Designing a minibinder against a PIN family toxin from Kosmotogaceae

The target is a putative toxin-antitoxin system toxin component of the PIN family, from Kosmotogaceae.

Target sequence: MRIVLDTNVLVSALINPYGKPAAVLNAILSRFVVPCYDARIIDEYERVLRRPRFQFSNDDIRSLLDFFLREGSFGSPEPVSIKLPDLSDLPFVEVARASGAPIVTGNAKHFPENLARVMSPAMLVDVIHKRY

Starting binder sequence: MSESEEEKIDRVLELLQGPPNLSEEDAEFFDELFGRMSEEEFEEFLRRALARARERGLSERELENARFALRLWYRMYRRHYRRALRERRRR

The two are predicted to dock like this:
């Protein structure tokens, strides 16, 4: 199953191993879920994960991004000429539309439903459990 | 020893290879397993887990991914356990 992973879900997963975001990351690590991305999305993951407040080691960040590059799905989306509440979310919408994959996010308000499918981490977990 | 290290390794590998059971019970299992491990103990656990995974037929790529995933889990749950332990020792 392919998804577009919101950066905030990735950060939450690494901080709190008991939450639904961590469960999504575990599904990615076990290859049940394939993250779709482009260069802008990977750059955002790296930039956000390097923030000092999170105290992630550089080696762990590189290993995680290397895993995404190795096991994930790189996209080359066409630009979408639309207005979004936050323009930094545009790469996620463009990759989601190109791949047909839902955006997995805790902030559904950032992503108009007419542009791409949106799922919460909890919804994705439920889909995985029902399928297996 | 009622729950052997082999049984714990098998459960870890099942969680890694199968659909993730994302219950609080699984998180407690990882917390108890990895939270108290030293880095030396973890490296030995990892070596045994990867040997078991190879016996199960995982490819070299899958073994590399398992190594990464187990190390990430160890760091996440060890960090979480130590934070929680410090909070309980304070009044």

All structures and effects on binding here are computational calls from a prediction model, not measurements.

The first design makes two mutations in the binder, Q17E in helix 1 and F68E in helix 4, and is predicted to bind more weakly than the start. Binder Phe68 lies against the target's Leu29, Ser63, Leu64 and Phe67, a mostly hydrophobic patch, and glutamate keeps only Phe67. Nearby, binder Glu64 loses its salt bridge to target Arg70, while the new Glu17 just grazes target Phe32. A charge on that greasy patch is the likelier problem, though the mutations are not tested apart. The start remains the working design.

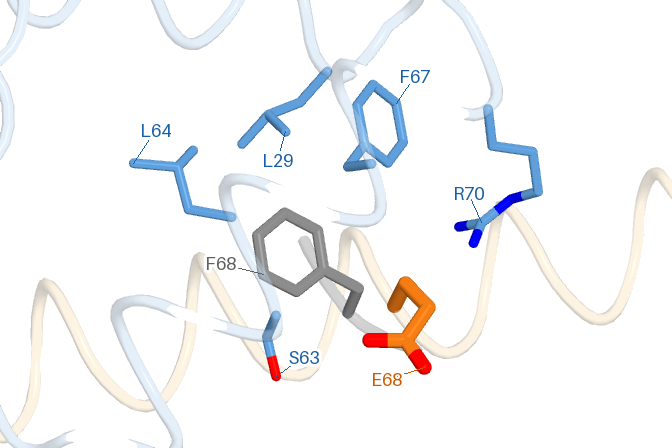
F68E beside target Leu29, Ser63, Leu64, Phe67 and Arg70, with the old side chain in gray, the new one in orange and the target's residues in blue. Each close-up shows one of several predicted models, with close polar atoms joined by dashes; the text counts only contacts that most of the models share.

Next comes A27Y, in binder helix 2, and computed binding stays about the same. Alanine already touches the target's Tyr18, and the much larger tyrosine finds no additional partner. The mutation is not kept.

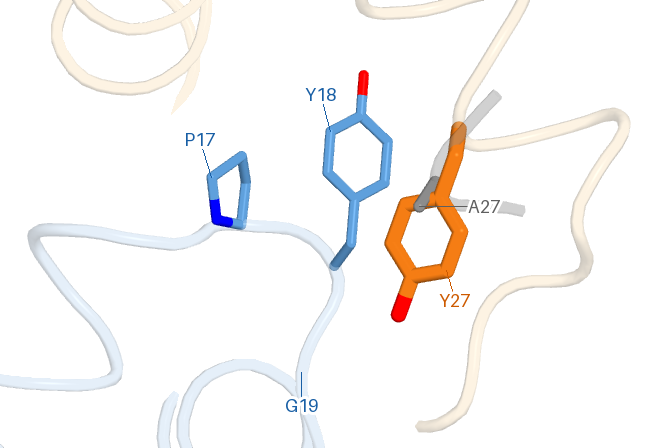
A27Y with target Pro17, Tyr18 and Gly19.

With A27H at the same position, the binder is predicted to bind far more tightly. Histidine also rests against target Tyr18, and the new contacts appear in the binder's loop after helix 1: the backbone of Pro20 hydrogen bonds to target Asn26, and Asn21 meets target Val125. Since tyrosine makes no difference, simply having a ring is not enough. The smaller, polar imidazole may let the loop settle better, but the contacts do not fully explain so large a gain. This becomes the working design.

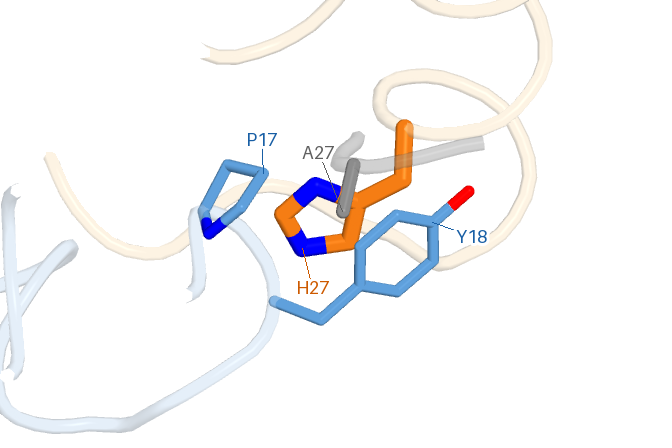
A27H with target Pro17 and Tyr18.

Three mutations in helix 4, F68L, M76L and R79E, together leave predicted binding essentially unchanged. Binder Leu68 covers the same patch as phenylalanine, and Leu76 keeps methionine's hold on target Leu14 and Pro17 while adding Ile15. Glu79 gives up the arginine's faint contact with target Phe54 and Phe56, and binder Leu72 slips off target Leu29. Exchanging one hydrophobic side chain for another seems tolerable at 68 and 76, but none of the three is carried forward.

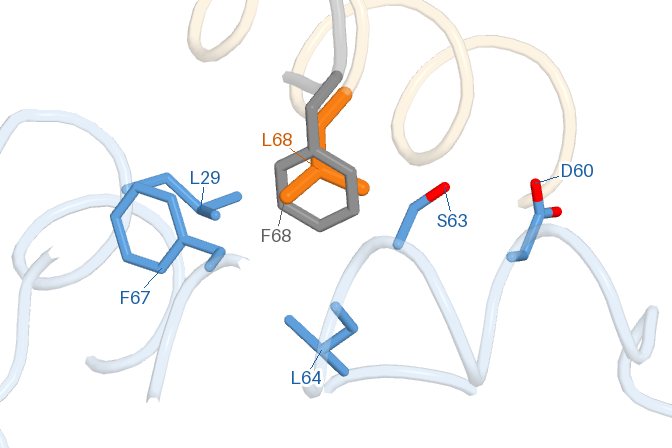
F68L with target Leu29, Asp60, Ser63, Leu64 and Phe67.

The pair G18S and N21P, both in the loop after helix 1, is expected to help. Binder Pro21 touches target His129 as well as Val125, and Ser18 brushes target Ser30 and Phe32. Around them, binder Pro19 gains target Phe32, Pro20 trades Asn26 for Ala23, and the backbone of Leu16 hydrogen bonds to target Ser30. Removing a glycine and adding a proline both restrict a backbone, so a stiffer loop is a plausible reason. Both mutations join the working design.

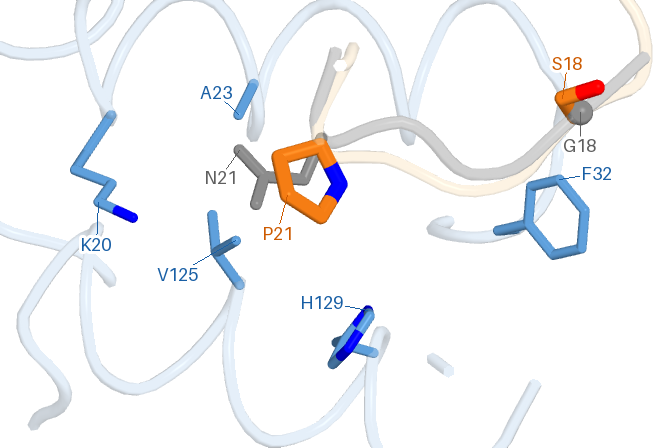
N21P and G18S with target Lys20, Ala23, Phe32, Val125 and His129.

Combining P19E in that loop with R71Y in helix 4 sends computed binding down. Binder Glu19 still reaches the target's Phe32 and Tyr132, but it offers these aromatic rings a charged, flexible side chain in place of proline. The hydrogen bond from binder Leu16 to target Ser30 disappears, as might happen if the loop loosened. Tyr71 loses only a marginal contact with target Asp60. Both are dropped.

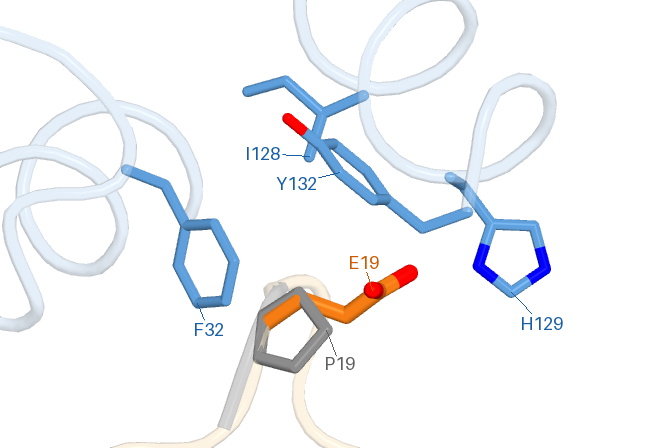
P19E with target Phe32, Ile128, His129 and Tyr132.

A design with P20I in the loop and R79Y in helix 4 is inferior by the score. Binder Pro20 nestles against target Ala23, Ala27 and Ile128, whereas isoleucine leaves them all and meets Tyr132. Tyr79 fails to keep the arginine's contact with target Phe56, and binder Leu16 again loses its bond to target Ser30. Either site could be responsible, and the working design stays as it is.

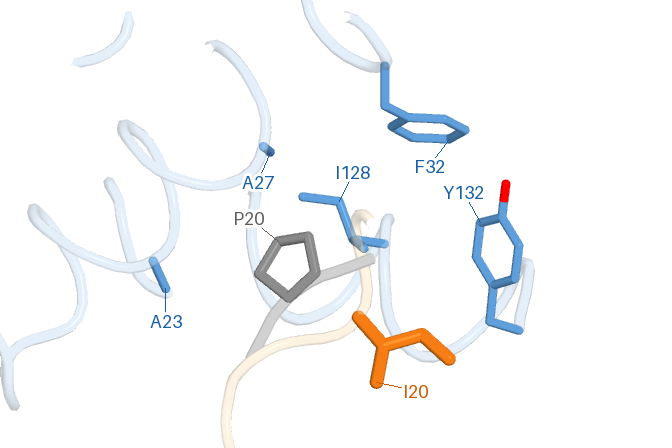
P20I with target Ala23, Ala27, Phe32, Ile128 and Tyr132.

P19F and P21A in the loop, together with N65Q in helix 4, are predicted to make binding much weaker. Binder Phe19 moves from target Phe32 and Tyr132 to Asn26, and Ala21 lets go of target Val125. Binder Asn65 hydrogen bonds to target Arg70 and Glu71 and leans on Phe67, but glutamine, one carbon longer, bonds instead to Arg31 and the backbone of Leu29. Binder Arg61 also loses its bond to the backbone of target Arg70. With two regions rearranged at once, no single mutation can be blamed, and all are discarded.

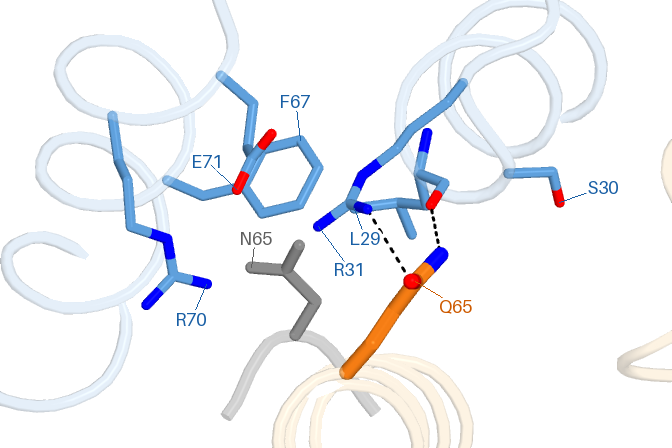
N65Q with target Leu29, Ser30, Arg31, Phe67, Arg70 and Glu71.

The next design carries Q17M in helix 1, L22Y in the loop and F68V in helix 4, and computed binding goes up. Binder Met17 only skims target Phe32, while Tyr22 makes firmer contact with target Asn26 than leucine does. Val68 keeps just Ser63 of the target's patch, but neighboring binder Leu72 now reaches target Leu64 at the expense of Leu14. The backbone of binder His27 also gains a hydrogen bond to target Tyr18. A smaller, still nonpolar residue at 68 may let the helix seat differently, although the credit belongs to the set. All three enter the working design.

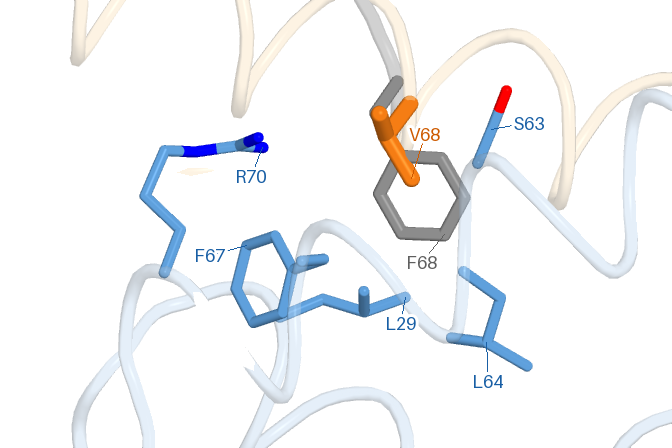
F68V with target Leu29, Ser63, Leu64, Phe67 and Arg70.

Putting P19F in the loop and N65W and A69I in helix 4 is expected to hurt badly. Binder Trp65 lies against target Leu29, Ser30 and Phe67 but forms none of asparagine's hydrogen bonds to Arg70 and Glu71. Ile69 touches target Leu29 just as alanine does. Phe19 adds target Ile128 to its partners, yet the bond from binder Leu16 to target Ser30 is lost. The extra hydrophobic bulk apparently cannot make up for the missing polar contacts, and the design is set aside.

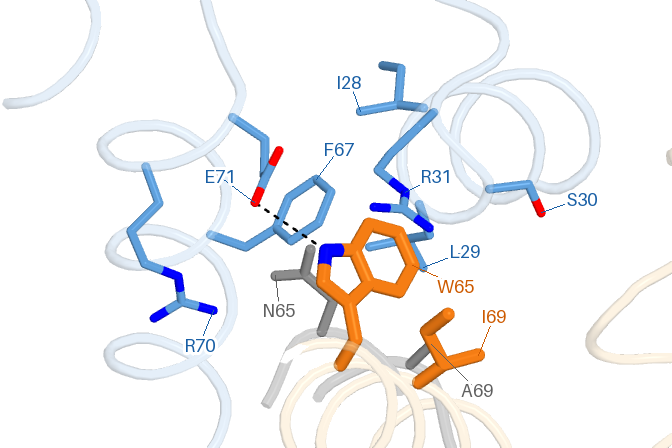
N65W and A69I with target Ile28, Leu29, Ser30, Arg31, Phe67, Arg70 and Glu71.

D31T, in helix 2, makes no real difference to predicted binding. Threonine preserves the aspartate's hydrogen bond to target Tyr18. It no longer presses against that residue, but binder Tyr77 now does. The negative charge appears dispensable when a hydroxyl can make the bond. The working design keeps Asp31.

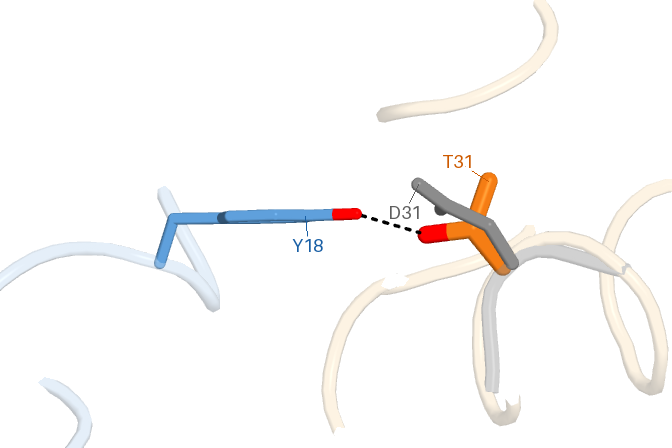
D31T with target Tyr18.

With M17F in helix 1, S18T in the loop and R71Y in helix 4, the design is level by the score. Old and new side chains alike only graze the target: binder position 17 at Phe32, 18 at Ser30 and Phe32, and 71 at Asp60. None is adopted. That R71Y is tolerated here suggests P19E was the costlier half of their earlier pairing.

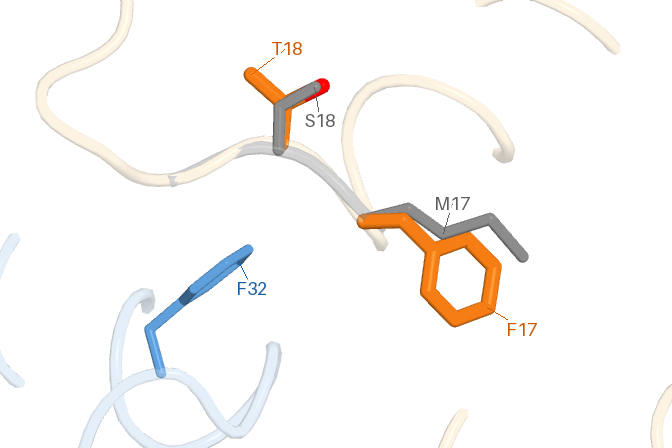
S18T and M17F with target Phe32.

On its own, the loop mutation P19Y is predicted to bind more weakly. Tyrosine keeps the contact with target Phe32 but exchanges Tyr132 for Ile128. This isolates a cost to replacing binder Pro19, in line with the designs that put glutamate or phenylalanine there. Some of those keep both original partners, so proline probably matters for the shape it gives the loop as well as for what it touches. Pro19 stays.

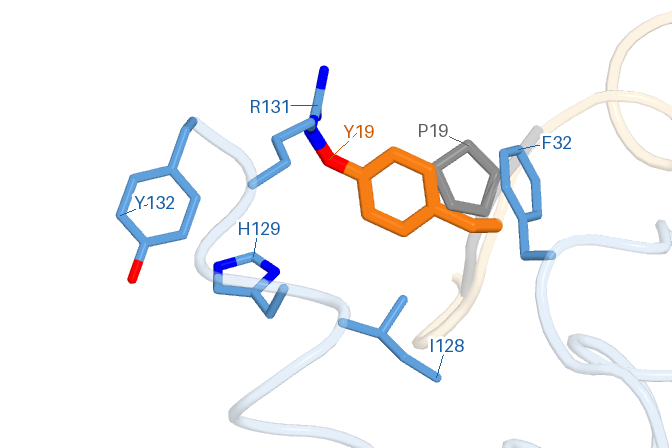
P19Y with target Phe32, Ile128, His129, Arg131 and Tyr132.

S59D, in the loop before helix 4, and A84M, late in that helix, leave computed binding about where it was. Neither position has a lasting contact with the target before or after. Elsewhere, binder His27 and Arg79 lose hydrogen bonds to target Tyr18 and Gln55, at no evident cost. The mutations are left out.

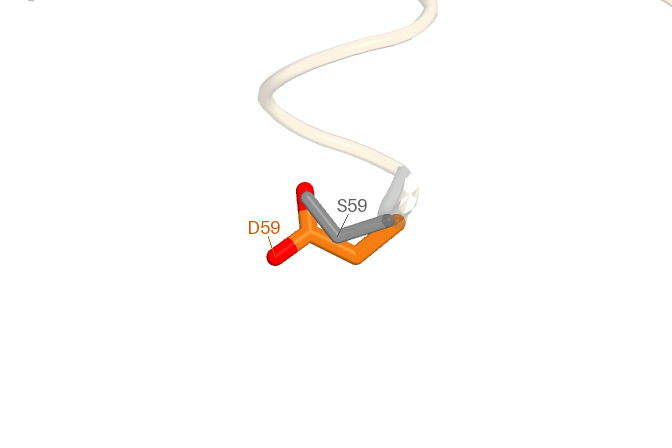
S59D, with no target residue close enough to be drawn.

Computed binding falls sharply with E62L, M76Y and R79K, all in helix 4. Binder Leu62 still touches target Arg31 but cannot form the glutamate's salt bridge. Lys79 keeps the positive charge yet loses the arginine's hydrogen bonds to the backbone of target Phe54 and Gln55, along with its contact to Phe56. Tyr76 still meets target Leu14 and Pro17, though it may be too bulky for a spot that accepts leucine. Since glutamate at 79 was tolerated in an earlier design, the lysine is not necessarily the culprit. The working design is unchanged.

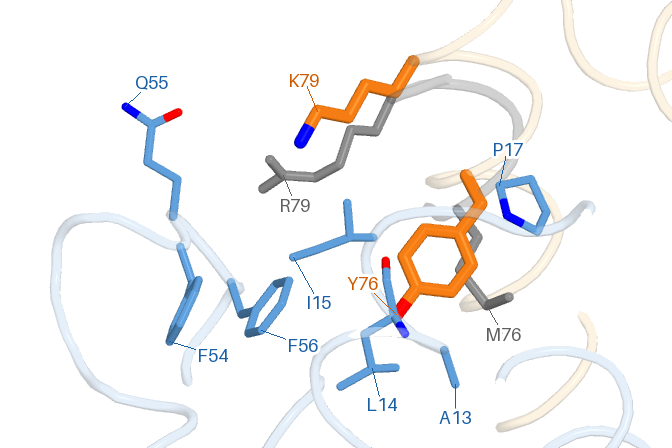
M76Y and R79K with target Ala13, Leu14, Ile15, Pro17, Phe54, Gln55 and Phe56.

Another design brings together L16I in helix 1, P21A in the loop and H80K in helix 4, and it is expected to bind more weakly. Binder Ile16 lacks leucine's backbone hydrogen bond to target Ser30, Ala21 only brushes target Val125 and His129, and Pro19 comes away from target Tyr132. New bonds from binder Pro20 and Tyr22 to target Asn26 evidently do not compensate. Lys80 touches target Pro17 and Tyr18 as histidine does, so the contacts point more toward the shifted loop. None of these is kept.

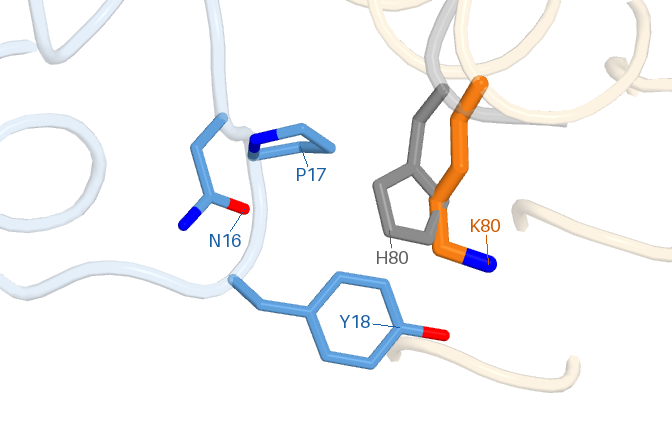
H80K with target Asn16, Pro17 and Tyr18.

E62D and Y77L, both in helix 4, give a design that is far inferior by the score. Binder Asp62 retains the salt bridge to target Arg31, and Leu77 keeps target Pro17 and adds Tyr18. The losses are among the neighbors: binder Met76 leaves target Pro17, Arg61 stops resting on target Arg70, and His27 loses its bond to target Tyr18. A shorter acid or a missing ring might shift the helix, but the contacts do not account well for the size of the drop. Both mutations are rejected.

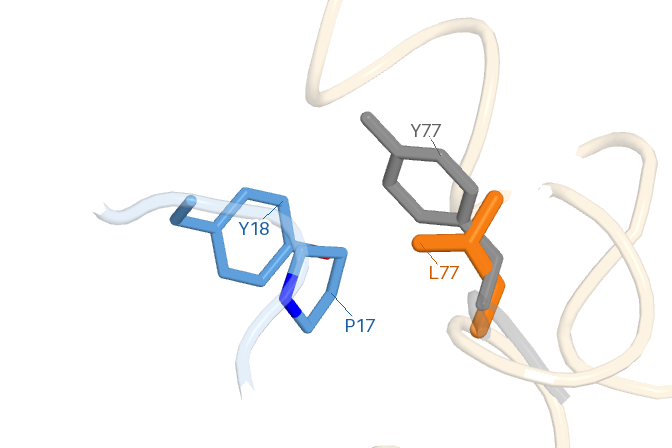
Y77L with target Pro17 and Tyr18.

D31E, in helix 2, is predicted to bind about as well as the working design. Like threonine, glutamate holds the hydrogen bond to target Tyr18 while binder Tyr77 takes over the close packing. The backbone bond from binder His27 to that tyrosine is lost without apparent harm. Position 31 seems to accept polar side chains of different lengths, and aspartate remains.

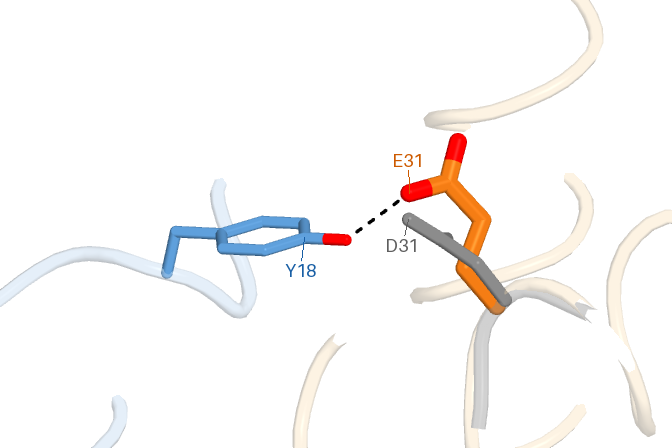
D31E with target Tyr18.

Y22L returns a loop position to its starting residue, and computed binding hardly moves. Leucine only grazes target Asn26, but binder Trp73 regains its packing there and Pro20 goes back to target Ile128. Tyr22 is therefore unlikely to explain the gain it arrived with, which leaves F68V and Q17M as the likelier sources. The working design keeps its tyrosine.

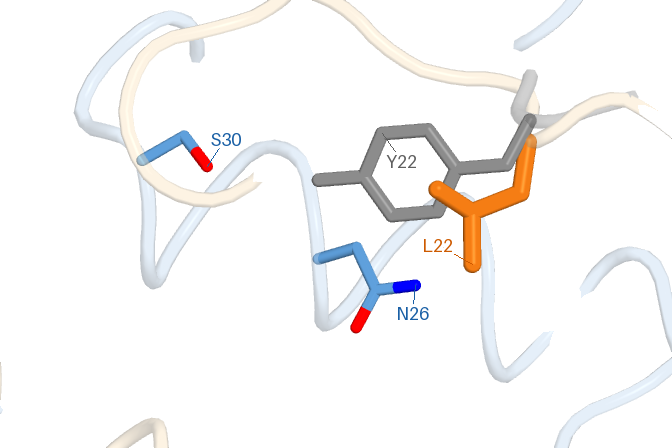
Y22L with target Asn26 and Ser30.

The best design overall carries Q17M, G18S, N21P, L22Y, A27H and F68V. It is predicted to bind far more tightly than the start, with a confidently modelled interface.

Final binder sequence: MSESEEEKIDRVLELLMSPPPYSEEDHEFFDELFGRMSEEEFEEFLRRALARARERGLSERELENARVALRLWYRMYRRHYRRALRERRRR

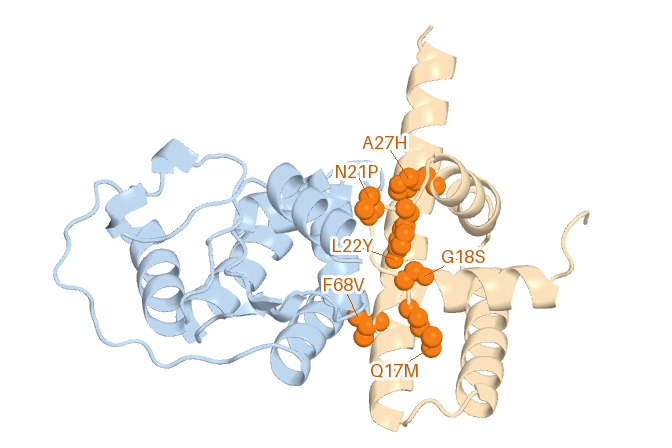
The whole final complex, with the target in pale blue, the binder in pale orange and the side chains that differ from the start as orange spheres.

Against this target, the predictions favor a proline-rich binder loop, with Pro19 on the target's Phe32 and Tyr132, Pro20 on Ala23, Asn26 and Ala27, and Pro21 on Val125 and His129. Every design that replaces one of these prolines fares worse, though only position 19 is tested alone. Around target Pro17 and Tyr18, they favor histidine at binder position 27, the clearest single gain, and a hydrogen-bonding side chain at 31, with Tyr77 and His80 alongside.

Along helix 4, the predictions favor nonpolar residues of modest size facing the target's Leu14, Leu29, Ser63 and Leu64: valine at 68, alanine at 69, leucine at 72, and methionine or leucine at 76. Polar residues border them, with binder Arg61 and Asn65 bonding to target Arg70 and Glu71, Glu62 to Arg31, Trp73 to Asn26, Arg75 to Asp60, and Arg79 to the backbone of Phe54 and Gln55. Binder positions 17, 18, 22, 59, 71 and 84 show some latitude. The changes to avoid, judging mostly from combined mutations, are removing the loop's prolines, putting a charge at 68, enlarging Asn65, placing tyrosine at 76, and disturbing Glu62 or Tyr77.